Interviewer: The target is a PadR family transcriptional regulator from Prauserella.

Target sequence: MEISQLLKGVLDLAVLAVLSEEDGYGYDVLRRLRQAGLDEVGDASVYGTLRRLYKAGLLASYVVASEEGPHRKYYSVNEQGRARLAESAKTWQTFATTMNSLLGDAR

Starting binder: SDKEMEELEKMRKDLANSDLPEDLDEDPRYKAFMKKYKEVLEKIGGDLKLAQQAYNMMDKLMEAHEKKNQ

This is the structural model for those sequences.
Amino acid sequence: MEISQLLKGVLDLAVLAVLSEEDGYGYDVLRRLRQAGLDEVGDASVYGTLRRLYKAGLLASYVVASEEGPHRKYYSVNEQGRARLAESAKTWQTFATTMNSLLGDAR
Amino acid sequence: SDKEMEELEKMRKDLANSDLPEDLDEDPRYKAFMKKYKEVLEKIGGDLKLAQQAYNMMDKLMEAHEKKNQ
């Protein structure tokens, strides 16, 4: 089973976690996810996730002017997004603990 | 440029009117669109109006994909 298949269920959480560390634009979020070891995540998945989180009221956006390159649309996690991240992280922790226990026993 | 933006919009419309598979990242038509999208963003530089148009194209594509695969 590929990591990307596992991630399909929790990509919202991963994107929220990345943005909670520092605001970012779409390509920047993709780059940071890959640097964390999620090499197979693609841009459509990230852009779709950003749109979904924004429409759900969990992100704010703003445009930053650049003299050296294109304007960038940045996303930031708002208070609702931070609450969702905290809740989802707790749920993930319970799931991960359960799975680690099961897999450790099989070993 | 206006011509580059028109080409990008045509690619978006063609893709939005296609089968829009659930795994869009693996679709060669999407890969071609993304390559062009990145090139256009670089070429328009600091033109805010064109940048907003490009962002709207991406948003519309993701919306179409979501609706197709809801």

Designer: All structures and binding outcomes here are computed predictions, not measurements.

Interviewer: Take M11→E/M34→F/M57→I in the binder. Only M34 touches the target, at D43. Is this variant predicted to bind less well?

Designer: Yes, the prediction is worse than for the starting design. F34 adds target Y47 and binder Y30 gains a hydrogen bond to target D43, but binder K38 loses its salt bridge there. That loss may contribute, though the contacts give no clear explanation.

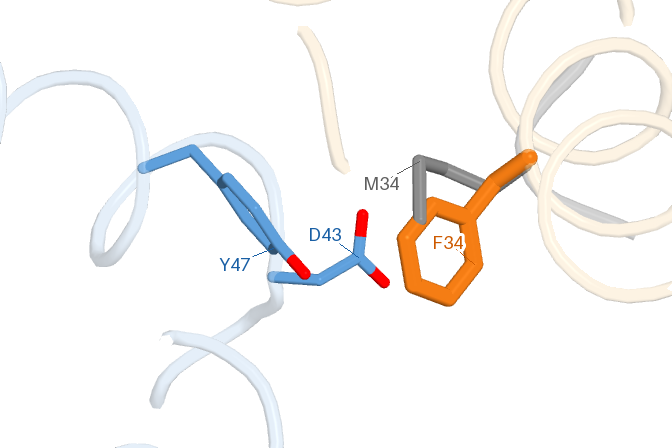
M34→F beside target D43 and Y47, with old side chains gray, new ones orange and target residues blue. Only one of the repeated predictions is pictured each time, with dashes for its possible hydrogen bonds; a bond that most other predictions lack is treated as absent in the text.

Interviewer: In E42→A/L48→F/D59→G, E42 grazes target P70, L48 rests on target V63 and H71, and D59 pairs with target R51. Harmful or helpful?

Designer: Very harmful in the model, which finds no reliable placement. Glycine removes a salt bridge and tends to weaken helices, so it is one suspect.

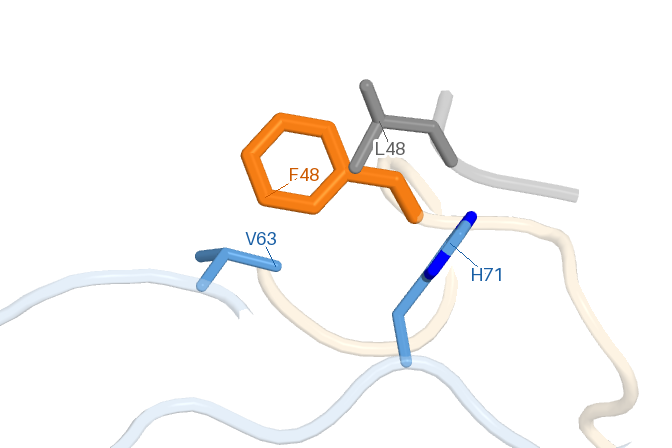
L48→F with target V63 and H71.

Interviewer: Y30 lies against target A44 and hydrogen-bonds to its backbone, while Q52 skims target V63. With Y30→F/L48→E/Q52→N, do we lose predicted affinity?

Designer: No, we gain predicted affinity, and this becomes the best design so far. F30 covers target D43 and A44, E48 keeps only target H71, and N52 still skims target V63. The hydroxyl at 30 seems dispensable, but the contacts don't explain the gain.

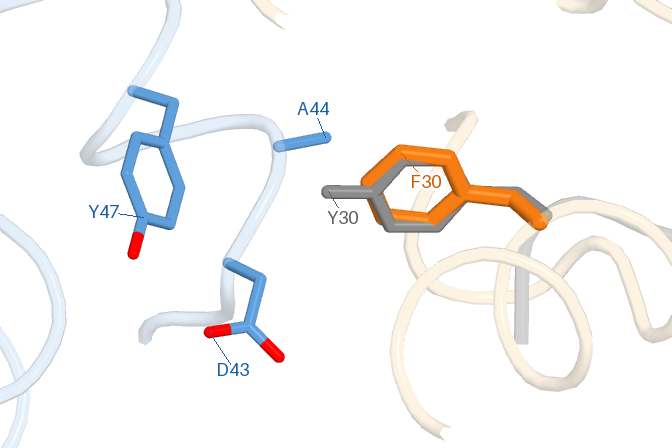
Y30→F with target D43, A44 and Y47.

Interviewer: Your verdict on L41→R/E63→D? L41 brushes target P70, and E63 lies along target R51, forming a salt bridge.

Designer: A large predicted hindrance, with no trustworthy complex. Aspartate may be too short for the arginine, or R41 may disturb the binder's second helix.

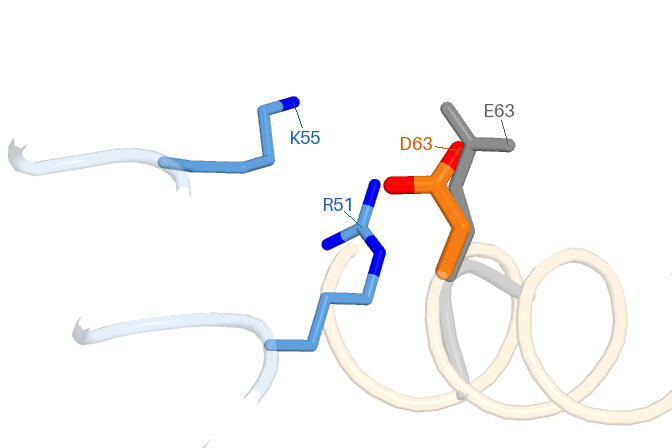
E63→D with target R51 and K55, the variant laid onto the earlier pose.

Interviewer: Is L41→N/A51→K/Y55→L predicted to bind less well than the best design so far? A51 grazes target H71, and Y55 engages the target's H71–K73 stretch through packing and backbone hydrogen bonds.

Designer: Yes, it is expected to. The binder shifts: N41 meets target Y27, K51 hydrogen-bonds to target Y25 but nears the like-charged R72, and L55 touches all three. Contacts with target H71 and binder D59's salt bridge disappear, probably outweighing these additions.

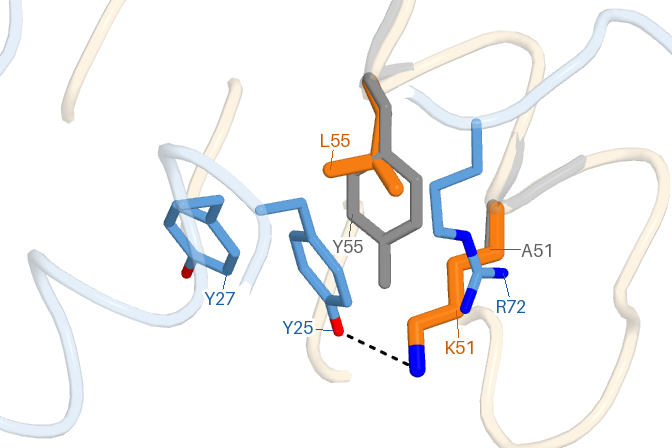
Y55→L/A51→K with target Y25, Y27 and R72, the old binder laid onto the new pose.

Interviewer: Is M34→K/K38→L/G45→Q harmful or helpful? M34 touches target D43 and Y47, K38 pairs with that aspartate, and G45 bonds backbone to backbone with target H71.

Designer: Strongly harmful, as computed. K34 takes over the salt bridge but approaches the target's positive R34, while L38 and Q45 make no lasting contact. The binder moves and loses several links to target H71, perhaps because its loop needs glycine's flexibility.

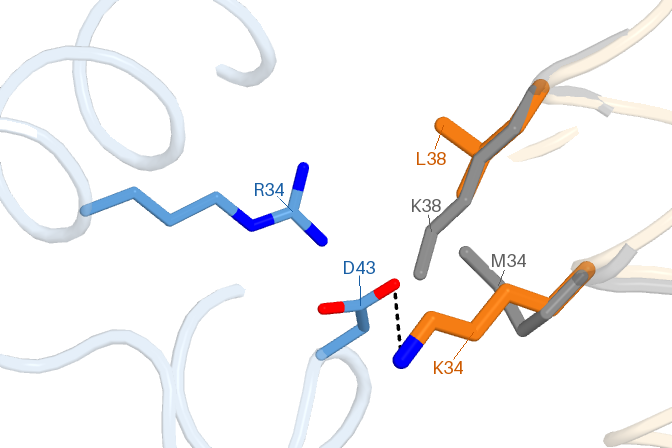
M34→K/K38→L with target R34 and D43, the old binder laid onto the new pose.

Interviewer: Does E22→M/D25→E/E48→K cost modelled affinity? E22 brushes target K8, and E48 touches target H71. D25 hydrogen-bonds to the target's D43–S45 backbone and S45 side chain.

Designer: Yes, predicted affinity falls sharply. M22 makes no stable contact, K48 stays on target H71, and E25 loses both bonds to target S45. Aspartate's shorter reach probably suits this helix start, where exposed backbone amides welcome a negative charge.

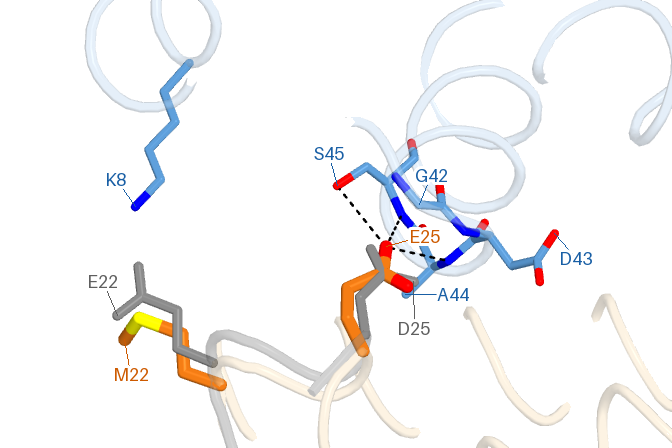
D25→E/E22→M with target K8 and G42 through S45.

Interviewer: Is K38→Q/E48→L a help, a hindrance or neither? K38 pairs with target D43, and E48 touches target H71.

Designer: A predicted help, making it the best design so far. Q38 only grazes target Y47 and R72, while the restored L48 reaches target V63 as well as H71. Leucine plausibly suits that nonpolar patch, and the salt bridge from 38 appears dispensable.

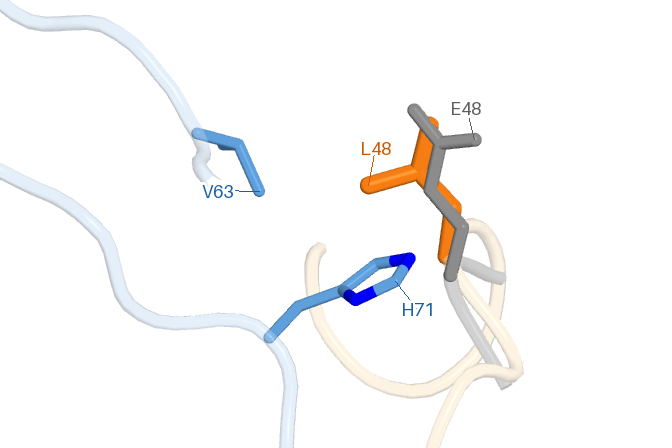
E48→L with target V63 and H71.

Interviewer: Would F30→W/Y55→W/M62→L weaken predicted binding? On the target, F30 covers D43 and A44, Y55 contacts H71 and K73, and M62 touches A44, Y47 and G48.

Designer: No, it is predicted to bind better, and we carry it forward. W30 adds a hydrogen bond to target D43. W55 spreads across target V63, H71, R72 and K73, and L62 sits on target Y47, G48 and R51. Broader packing may be the reason, though no substitution can be credited alone.

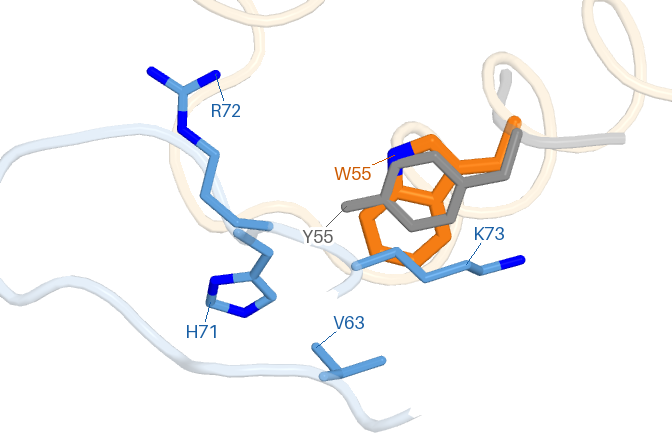
Y55→W with target V63, H71, R72 and K73.

Interviewer: Does W30→Y/W55→Y/L62→M, replacing those same residues and their contacts, harm or help?

Designer: It harms the modelled complex greatly. Y30 and Y55 both hydrogen-bond to the target, but Y55 misses target V63 and M62 trades target R51 for A44. Shape may matter more here than extra hydrogen bonds.

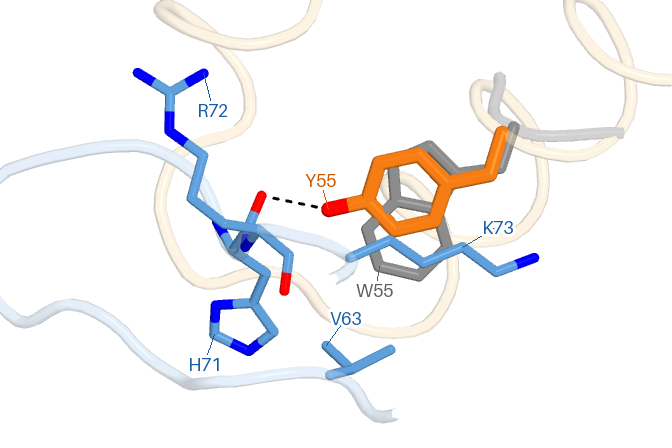
W55→Y with target V63, H71, R72 and K73.

Interviewer: With W30→Y/G45→N/L62→Y, do we lose computed affinity? W30 holds target D43, G45 target H71, and L62 the helix around target G48.

Designer: Yes, a great deal, by prediction. Y30 loses the bond to target D43, and N45 switches to target G69. Y62 leaves target R51, and binder M34 and M58 lose target Y47, suggesting the ring is too bulky.

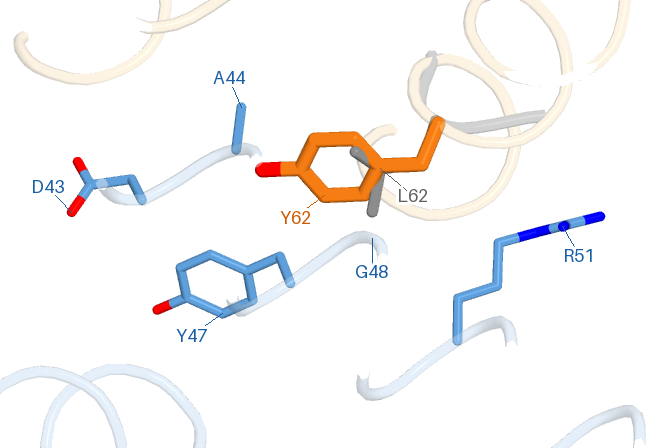
L62→Y with target D43, A44, Y47, G48 and R51.

Interviewer: How do you judge L41→K/L62→M? L41 just reaches target P70, and L62 covers target Y47, G48 and R51.

Designer: A severe hindrance in the model, leaving no dependable pose. Earlier designs dock with M62, so I suspect K41, perhaps because leucine supports the binder's own fold.

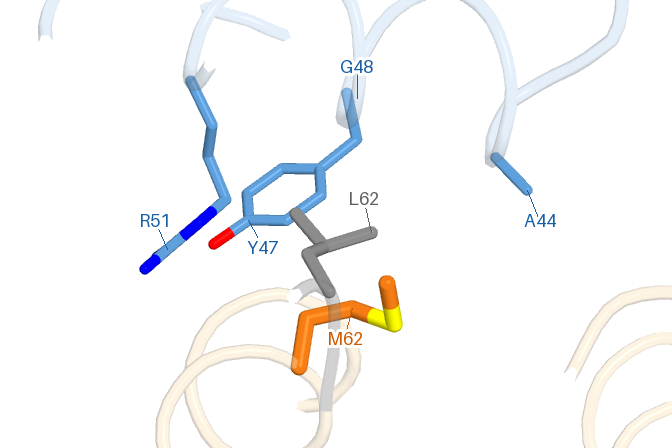
L62→M with target A44, Y47, G48 and R51.

Interviewer: Is D25→P/M34→G/L62→H expected to bind less well? D25 caps the target helix at D43–S45, and M34 and L62 both touch target Y47.

Designer: Yes, far less well by prediction, and its placement is uncertain. Proline cannot supply aspartate's side-chain bonds, glycine removes packing, and histidine is more polar than leucine. Any could contribute.

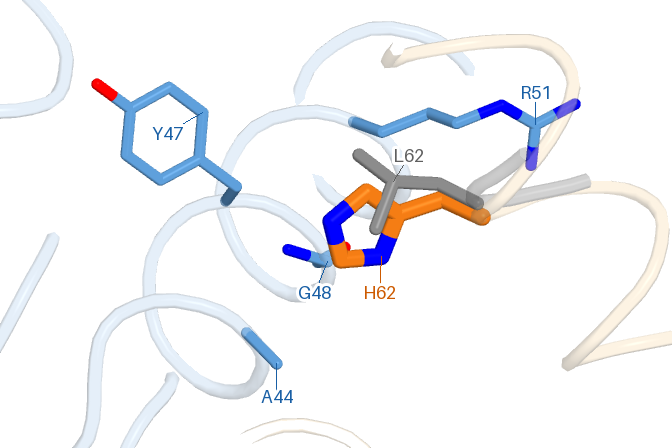
L62→H with target A44, Y47, G48 and R51, the variant laid onto the earlier pose.

Interviewer: Is D25→L/G45→E/D59→W harmful or helpful? The old residues bond to target D43–S45, H71 and R51, respectively.

Designer: Very harmful, as modelled, with no convincing complex. Disturbing three separate polar anchors together is the likely cause.

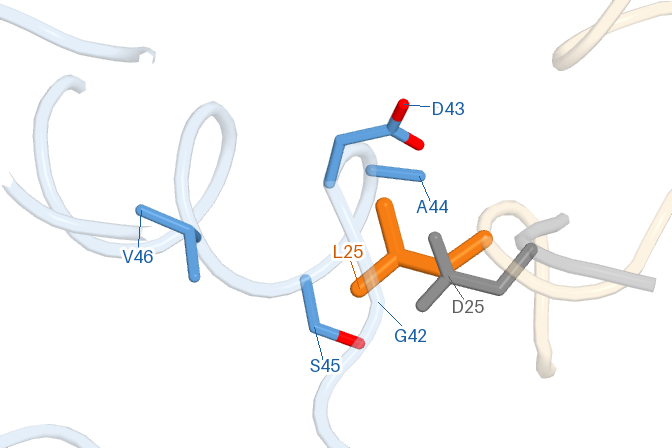
D25→L with target G42 through V46, the variant laid onto the earlier pose.

Interviewer: W30 and M34 both touch target D43, and Q38 now rests on target Y27. Does W30→F/M34→F/Q38→M lower the expected affinity?

Designer: No, predicted affinity stays about the same, and we retain the previous design. F30 lacks the hydrogen bond to target D43, but F34 joins M38 on target Y27. Added packing may offset the loss.

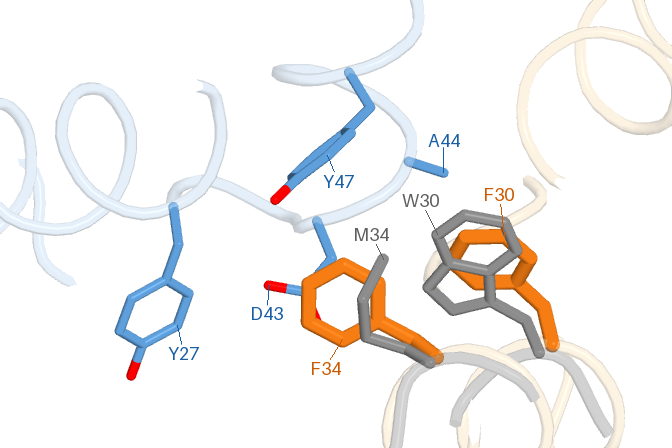
M34→F/W30→F with target Y27, D43, A44 and Y47.

Interviewer: Your verdict on E22→D/D25→A/D59→E? E22 has no lasting contact, D25 caps the target helix, and D59 pairs with target R51.

Designer: A predicted hindrance. D22 stays free and E59 keeps the salt bridge, but A25 only touches target G42. Its missing hydrogen bonds probably matter, and binder G45 also releases target H71.

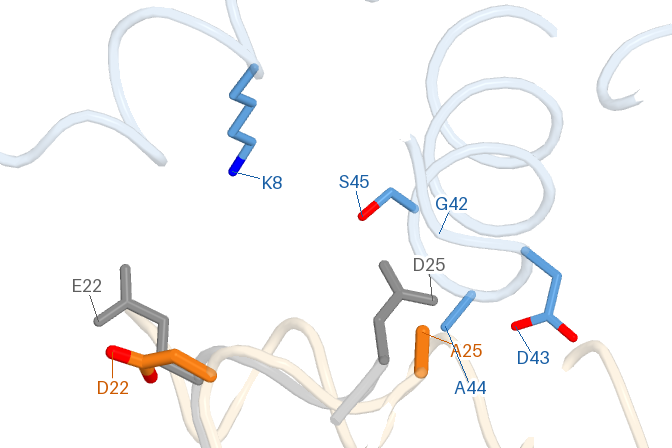
D25→A/E22→D with target K8 and G42 through S45.

Interviewer: Is L41→I/L62→A/E66→R predicted to bind less well? L41 skims target P70, while L62 and the oppositely charged E66 both contact target R51.

Designer: Yes, much less well in the model, which cannot place it with confidence. Alanine likely leaves a gap, and R66 could repel the target's arginine.

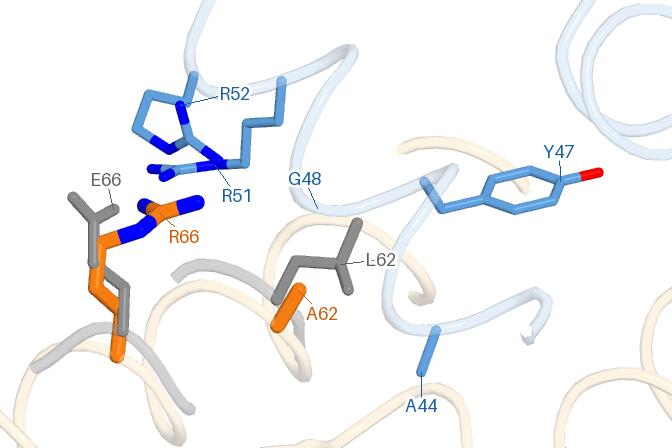
L62→A/E66→R with target A44, Y47, G48, R51 and R52, the variant laid onto the earlier pose.

Interviewer: Does Q38→M/G46→Y/D59→I harm or help? Q38 touches target Y27, G46's backbone bonds to target H71, and D59 pairs with target R51.

Designer: It does major predicted harm, and no reliable pose emerges. M38 was tolerated earlier, so suspicion falls on the lost glycine or salt bridge.

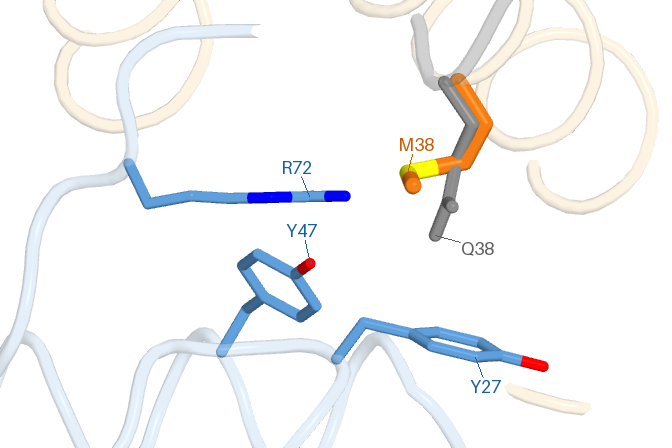
Q38→M with target Y27, Y47 and R72, the variant laid onto the earlier pose.

Interviewer: With L48→I/A51→V/L62→S, do we lose predicted affinity? L48 touches target H71, A51 grazes it, and L62 covers target Y47, G48 and R51.

Designer: Yes, computed affinity drops steeply. I48 and V51 keep similar contacts, but S62 hardly reaches its partners and binder G45 loses target H71. Serine is probably too small and polar for this spot.

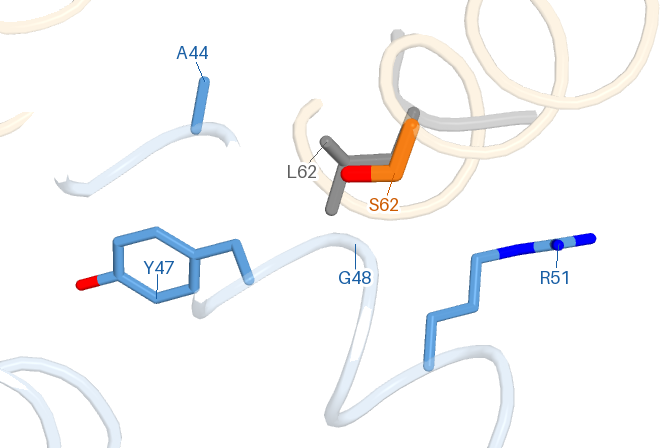
L62→S with target A44, Y47, G48 and R51.

Interviewer: Which design is best overall?

Designer: The one carrying Y30→W/K38→Q/Q52→N/Y55→W/M62→L relative to the start. It is predicted to bind far better, with a confidently modelled interface.

Its sequence: SDKEMEELEKMRKDLANSDLPEDLDEDPRWKAFMKKYQEVLEKIGGDLKLANQAWNMMDKLLEAHEKKNQ

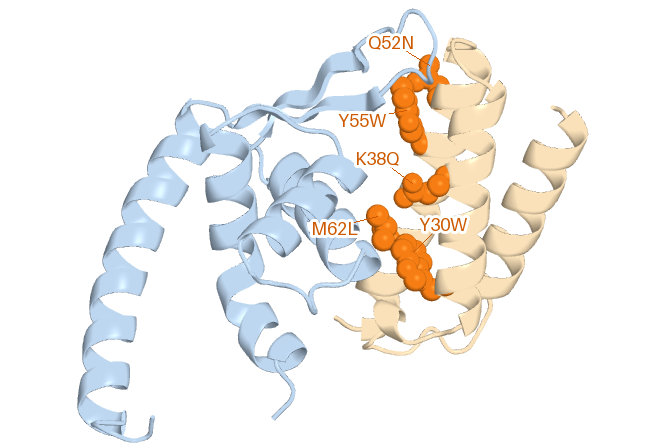
The final complex, with the target pale blue, the binder pale orange and side chains that differ from the start as orange spheres.

Interviewer: What does this target want from a binder?

Designer: The predictions favor aspartate at binder 25 to cap the target's D43–S45 helix start, with an aromatic at 30 alongside. They favor glycines at binder 45 and 46 against target H71, leucine at 48, and tryptophan at 55 across target V63 and H71–K73. Leucine at binder 62 fits over target Y47 and G48, while acids at 59, 63 and 66 surround target R51. Binder 34 and 38 allow some variety.

Since substitutions came in groups, each preference is an inference. Still, the predictions argue against replacing binder D25, L41 or the loop glycines, putting small, polar or aromatic residues at 62, and stripping negative charge from around target R51.